# Designing a nanobody against integration host factor subunit beta

The target, bacterial integration host factor subunit beta: MTRSDLINRLCQLHPEMDHQLIEGAVSIFFLEIVSTLQRDDRVELRGLGSFCLRKREKRMARNPKTGEPVPVEEKWIPFFKAGKKLRVAINQKSPS

The starting nanobody, numbered sequentially rather than by an antibody scheme: QVQLVETGGGLVQAGGSLRLSCAASGRTFSIRLMAWFRQAPGTEREFVALISRLGTALYADSVKGRFVISRDNDKNMAYLQMNSLKSEDTAIYYCGAATGIDILAISKPSLYDYWGQGTQVTVSS

In silico complex, binder last:
């Protein structure tokens, strides 16, 4: 799901909200996450969980088309840790 | 804890300008959003404008092009420059501060953890 797909989906689900307000809110949301992670800080999303950085170790992967080994360098990646409330909600599944 | 104090309200004629200030103190490094809301008698608090720590601003449609929000992170200040004021801009203006972000609540008072006491803006015809 791209940023544009998220904005379009939110506009469809919330037609009462101004489109430019949704677009700006999404932009602020992602900019704050990136900025906080660049400072090696944690981003808490109330009721959902948190974003932080996780170190991904250097490894070898394979090109899915050629099968050739491709080195993947050590780097820091964004990581979302789901909170208890979200984990409980997704395991209940609403269509009962 | 964060404390917010608004200043700059007053009486102004329609078409005039006014600049509101919001001074934040306490644990100000935790503030992600600062916003202005307003409330006329018999109504709920209405979103006016917000600004992120990084300087991204959003406005209600009713004030777009007339109001400018700004922020000085070093002084822990937010400002609302109000131009081309109309009688319908008459309200108590509240400064709010939020430590978290919620896309769907960004324009709702419930997102904002801290509030000032408000400053009256009255626009005469």
């Amino acid at each position: 799901m791209t940023r544009s797909d998220l904005i379009n989906r939110l506009c469809q689900l919330h037609p009462e909200m101004d489109h430019q307000l949704i677009e700006g809110a999404v932009s602020i949301f992602f900019l704050e996450i990136v900025s906080t992670l660049q400072r090696d800080d944690r981003v808490e999303l109330r009721g959902l969980g948190s974003f932080c950085l996780r170190k991904r170790e250097k490894r070898m992967a394979r090109n899915p088309k050629t099968g050739e080994p491709v080195p993947v360098e050590e780097k820091w990646i964004p990581f979302f840790k789901a909170g208890k409330k979200l984990r409980v909600a997704i395991n209940q599944k609403s269509p009962s | 804890q964060v404390q917010l104090v608004e200043t700059g309200g007053g009486l102004v004629q329609a078409g005039g300008s006014l600049r509101l200030s919001c001074a934040a103190s306490g644990r100000t490094f935790s503030i992600r959003l600062m916003a202005w809301f307003r409330q006329a008698p018999g109504t709920e608090r209405e979103f006016v404008a917000l600004i992120s720590r990084l300087g991204t601003a959003l406005y209600a449609d009713s004030v777009k092009g007339r109001f400018v929000i700004s922020r000085d992170n070093d002084k822990n200040m937010a400002y609302l420059q109000m131009n081309s004021l109309k009688s319908e801009d008459t309200a108590i203006y509240y400064c709010g501060a939020a430590t978290g972000i919620d896309i769907l609540a960004i324009s709702k008072p419930s997102l904002y953890d801290y509030w000032g006491q408000g400053t009256q803006v009255t626009v005469s015809s």

All structures and binding effects here were computed, not measured.

1. With L58→Q in CDR2 and I101→W in CDR3, predicted binding dropped sharply. L58 had rested on the target's L21, G24 and I28, and I101 on its F29 and E32. The variant could not be placed reliably on the target. A polar glutamine on a greasy patch or an oversized tryptophan could each have been responsible, and the starting design was kept.

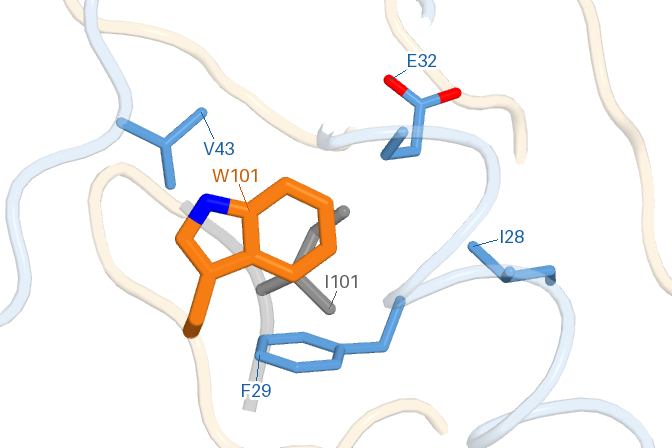
I101→W near the target's I28, F29, E32 and V43, with the old side chain gray, the new one orange and target residues blue. Dashes in these pictures mark polar contacts in a single prediction; the text counts only contacts that most of the models share.

2. In the variant with I101→L and D102→S, both in CDR3, the modelled interaction was stronger than in the starting design. L101 kept the contacts with the target's F29 and E32, added V43 and L45, and formed backbone-to-backbone hydrogen bonds with E44 and R46. S102 brushed the target's F29 and R46, whereas the aspartate had made no lasting contact. The binder's L111 also engaged R46, though its L104 let go of M17. This became the best design so far.

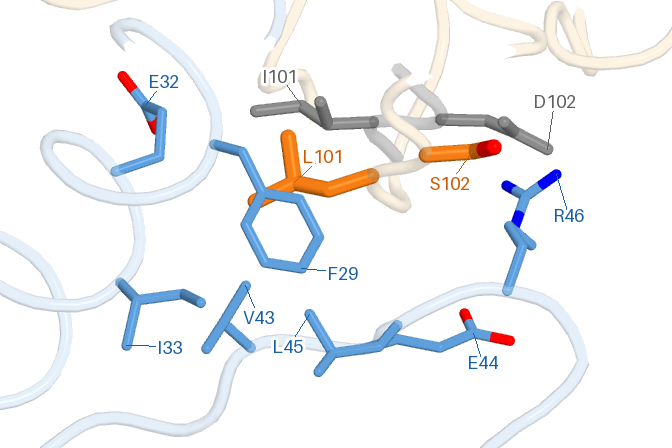
I101→L and D102→S beside the target's F29, E32, V43, E44, L45 and R46.

3. When the binder took on L54→M in CDR2 and I103→R in CDR3, its predicted engagement was severely impaired. L54 had lain against the target's L31 and S35, and I103 against its L10, A25, V26 and F29. No dependable binding mode emerged. Burying a charged arginine among those nonpolar residues was plausibly costly, but the methionine could not be cleared of blame. Neither was kept.

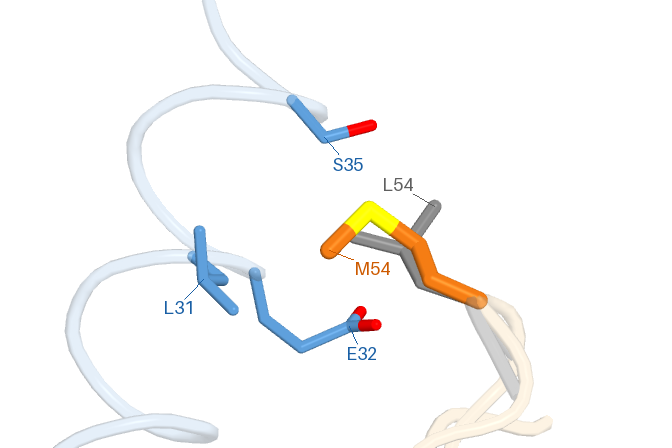
L54→M near the target's L31, E32 and S35, with the variant laid onto the earlier design's pose.

4. L54→N alone made the nanobody a looser predicted binder than the best design so far. Leucine's packing on the target's L31 and S35 gave way to a faint touch on L31 and E32. The binder's R53 came to rest on R39, but its L111 lost the backbone hydrogen bond to R46. In this setting, asparagine seemed to surrender nonpolar contact without finding hydrogen-bond partners, and leucine stayed.

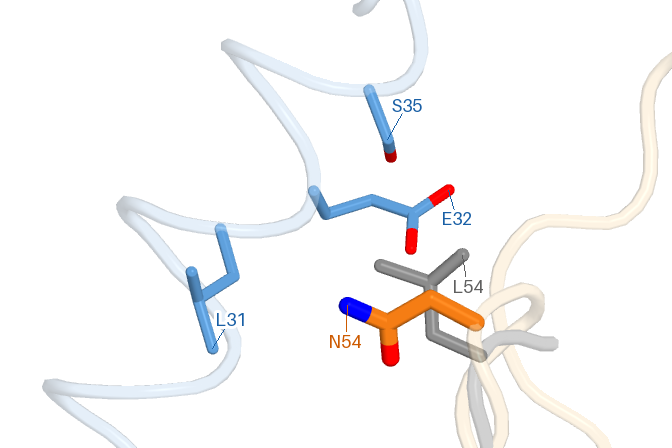
L54→N beside the target's L31, E32 and S35.

5. With L101→I, the binder was expected to hold the target about as well as before. Isoleucine reproduced leucine's packing on the target's F29, E32, V43 and L45, along with the backbone bonds to E44 and R46. Either isomer evidently fitted, which suggested that D102→S had supplied the gain in variant 2. L101 was retained.

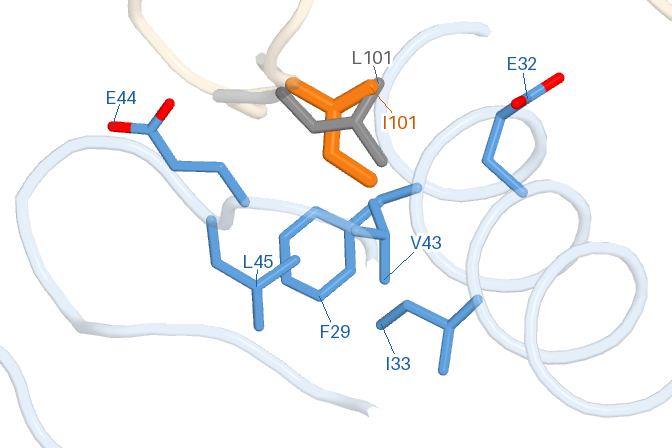
L101→I among the target's F29, E32, I33, V43, E44 and L45.

6. Binding was modelled for L50→H in CDR2 with T99→S in CDR3, and the pair hurt it badly. L50 had only grazed the target's I28, while T99 had hydrogen-bonded to its R46. Serine keeps a hydroxyl, yet the variant had no convincing placement on the target. These modest contacts did not explain so large a loss, and both substitutions were discarded.

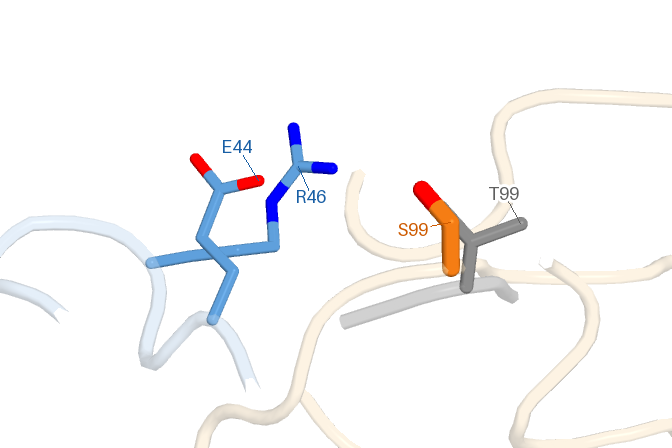
T99→S near the target's E44 and R46.

7. Given R32→E in CDR1, predicted binding rose. The binder's arginine had formed a salt bridge with the target's E32, hydrogen-bonded to T36 and the backbone of R42, and packed on T36 and V43, but it also sat near the positive R39. Glutamate gave all this up and lay close to the target's E32, another like charge. Meanwhile, the binder's S52 gained a hydrogen bond to that target glutamate, and R53 packed on R39. Removing arginine may have let CDR2 settle in, though the contacts explained the gain only partly. This became the best design so far.

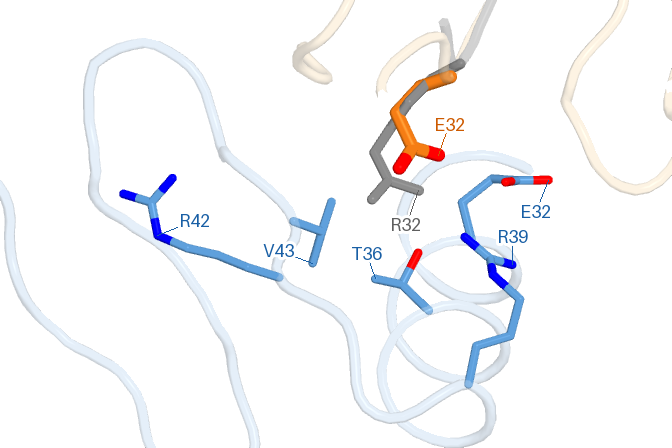
The binder's R32→E beside the target's E32, T36, R39, R42 and V43.

8. In the variant with L33→S in CDR1 and L58→E in CDR2, the computed interaction was far weaker than in the best design so far. The binder's L33 had made only glancing contact with the target's I28, while L58 had covered L21, G24 and I28. The resulting complex was too uncertain to interpret. A carboxylate would suit that nonpolar patch poorly, although the serine may also have mattered. Both were dropped.

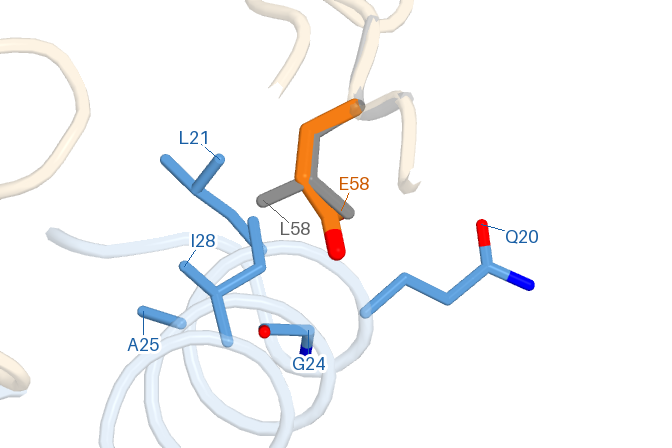
L58→E near the target's L21, G24, A25 and I28, with the variant laid onto the earlier design's pose.

9. When the binder took on L58→F in CDR2 and L111→M in CDR3, its expected engagement was greatly impaired. L111 had packed on the target's R46 and bonded to it through the backbone, and L58 had sat over L21, G24 and I28. Both replacements were hydrophobic, yet no reliable pose was found. Shape may therefore have mattered as well as greasiness at one or both sites. The leucines stayed.

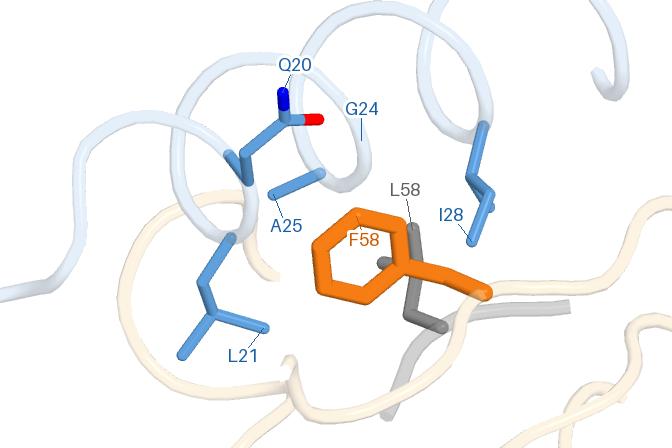
L58→F near the target's Q20, L21, G24, A25 and I28.

10. L54→N with T56→F, both in CDR2, made the nanobody a tighter predicted binder. Threonine had packed only on the target's I28, but phenylalanine spread across I28, L31, E32 and S35. N54 left L31 and formed side-chain hydrogen bonds with the target's E32, T36 and R39, while the binder's K64 lost its bond to Q20. Asparagine had fared poorly in variant 4, before R32→E was present. Here the ring may have taken over leucine's nonpolar role, freeing position 54 for polar partners. The pair entered the best design so far.

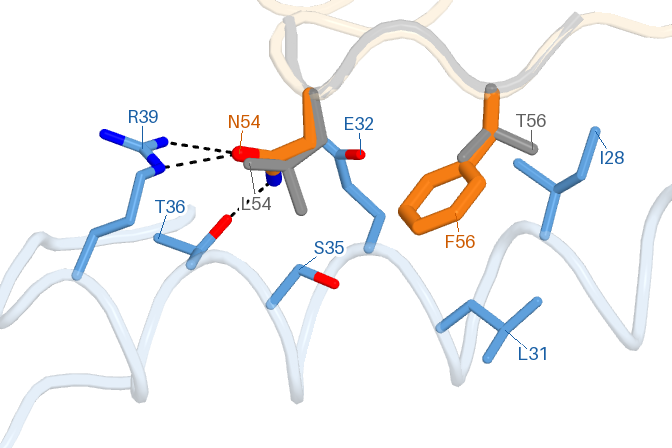
L54→N and T56→F beside the target's I28, L31, E32, S35, T36 and R39, with the old binder laid onto the new pose.

11. With A57→P in CDR2 and I103→L in CDR3, the binder was predicted to bind much as before. Proline, like alanine, just skimmed the target's I28. L103 held on to L10, V26 and F29 but not A25. The binder's L104 gained the target's L10 and I22, while I106 and S107 lost packing around M17 and L21. The loop appeared to trade one set of nonpolar contacts for another, and neither substitution was adopted.

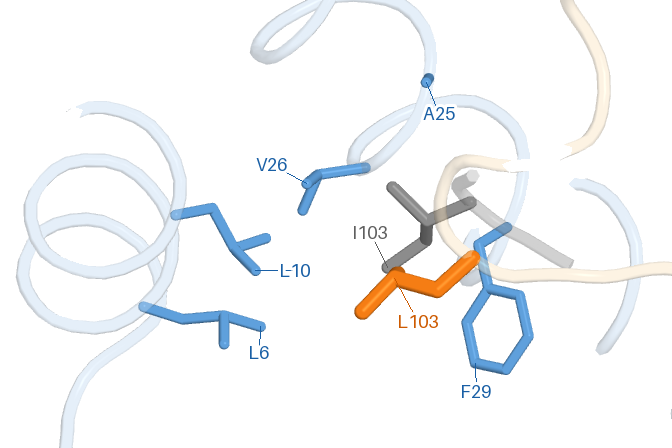
I103→L among the target's L6, L10, A25, V26 and F29.

12. Binding was computed for F56→L in CDR2 with L111→R in CDR3, and the combination hurt it. The smaller L56 still touched the target's I28, L31 and E32 but no longer reached S35. R111 packed on the target's R46, but lost the backbone hydrogen bond and brought positive charges together. Either change could have accounted for the decline, and neither was carried forward.

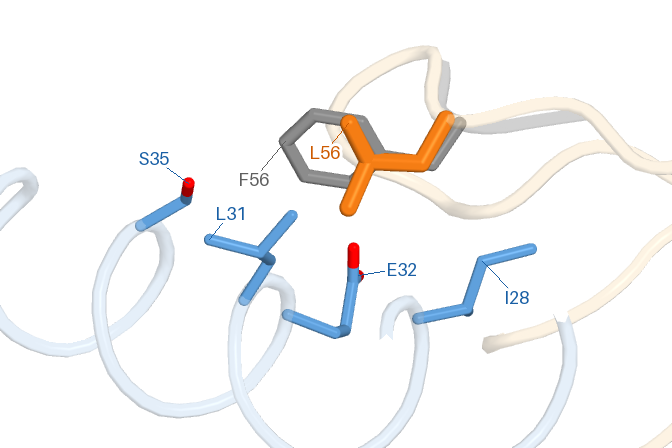
F56→L beside the target's I28, L31, E32 and S35.

13. Given S107→T and L111→F, both in CDR3, predicted binding rose. Position 107 shifted from the target's M17 to L21. F111 preserved the packing and backbone bond with R46, and an aromatic face can be a good partner for arginine's flat, charged end. The binder's L104 gained the target's L10, M17 and I22, while I103 lost L10 and A25. The credit could not be divided, and both substitutions joined the best design so far.

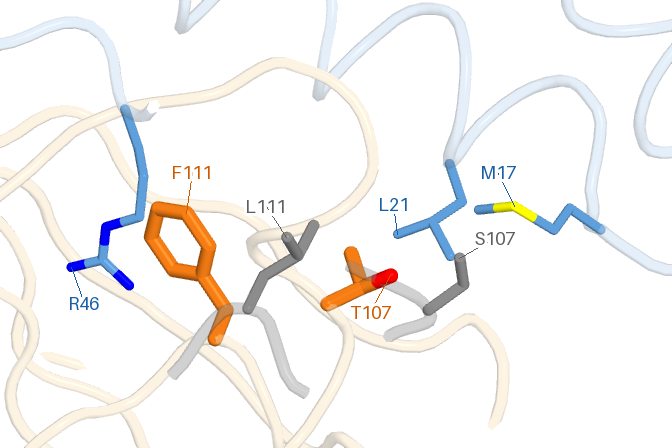
S107→T and L111→F beside the target's M17, L21 and R46.

14. In the L58→P variant, the modelled interaction was far weaker than in the best design so far. This CDR2 leucine had covered the target's L21, G24, A25 and I28, and without it no trustworthy pose remained. Proline has less reach and constrains the backbone. Together with the paired glutamine, glutamate and phenylalanine variants, this suggested a site closely matched to leucine, which was kept.

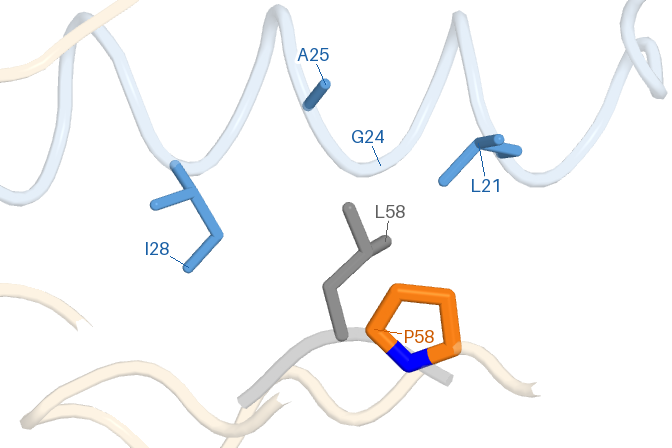
L58→P near the target's L21, G24, A25 and I28.

15. When the binder took on N54→L in CDR2 and L101→I in CDR3, its predicted engagement was impaired. I101 again matched leucine's contacts. L54 packed on the target's E32, S35 and R39, but asparagine's hydrogen bonds to E32, T36 and R39 were gone, as was the backbone bond from the binder's R53 to the target's E32. Since L101→I had been neutral earlier, position 54 was the likelier cause. The variant was set aside.

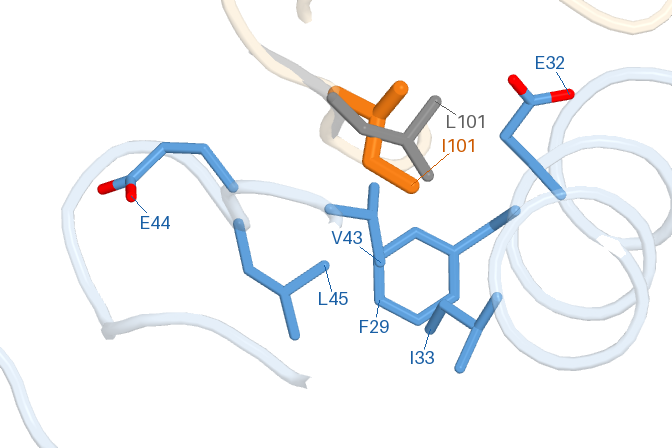
L101→I among the target's F29, E32, I33, V43, E44 and L45.

16. L50→A with R53→D, both in CDR2, made the nanobody a much looser predicted binder. Alanine lost leucine's light touch on the target's I28. D53 replaced a like-charge pairing with a salt bridge to the target's R39, but gave up arginine's salt bridge to D41 and backbone bond to E32. The binder's N54 also lost its bond to the backbone of the target's E32. A disturbed polar network or lost support from L50 could have been responsible, and neither change was kept.

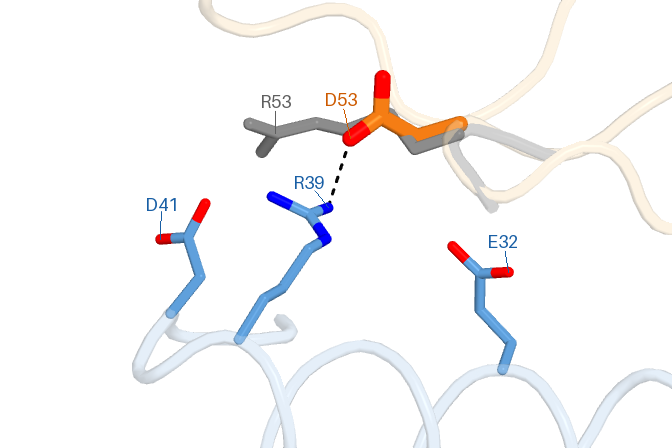
R53→D beside the target's E32, R39 and D41.

The best design overall was variant 13, which carried R32→E, L54→N, T56→F, I101→L, D102→S, S107→T and L111→F. It was predicted to bind far better than the starting nanobody, with a confidently modelled interface.

Its sequence: QVQLVETGGGLVQAGGSLRLSCAASGRTFSIELMAWFRQAPGTEREFVALISRNGFALYADSVKGRFVISRDNDKNMAYLQMNSLKSEDTAIYYCGAATGLSILAITKPSFYDYWGQGTQVTVSS

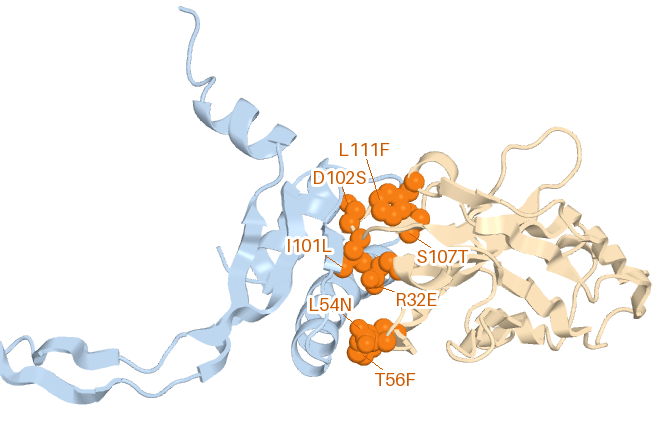
The final complex, with the target pale blue, the binder pale orange and side chains that differ from the start as orange spheres.

The predictions favored nonpolar side chains along the target's helices. That meant leucine at binder position 58 over the target's L21, G24, A25 and I28, and phenylalanine at 56 across I28, L31, E32 and S35. Leucine or isoleucine served at 103 against V26 and F29, with L104 covering L10, H14, M17 and I22. Either isomer also served at 101, where the backbone paired with the target's E44 and R46.

Around the target's E32, T36, R39 and D41, they favored a polar network from the binder's S52, R53 and N54, with asparagine preferred only once glutamate at 32 and phenylalanine at 56 were present. Serine was preferred to aspartate at 102. The target's R46 was met by the binder's D113 and F111, the latter adopted together with T107.

The predictions argued against replacing L58 and, less directly because these came in pairs, against replacing L50 or placing arginine at 103 or 111. Individual salt bridges were a poor guide: the modelled binder improved on losing one at position 32 and declined in the variant that formed one with the target's R39.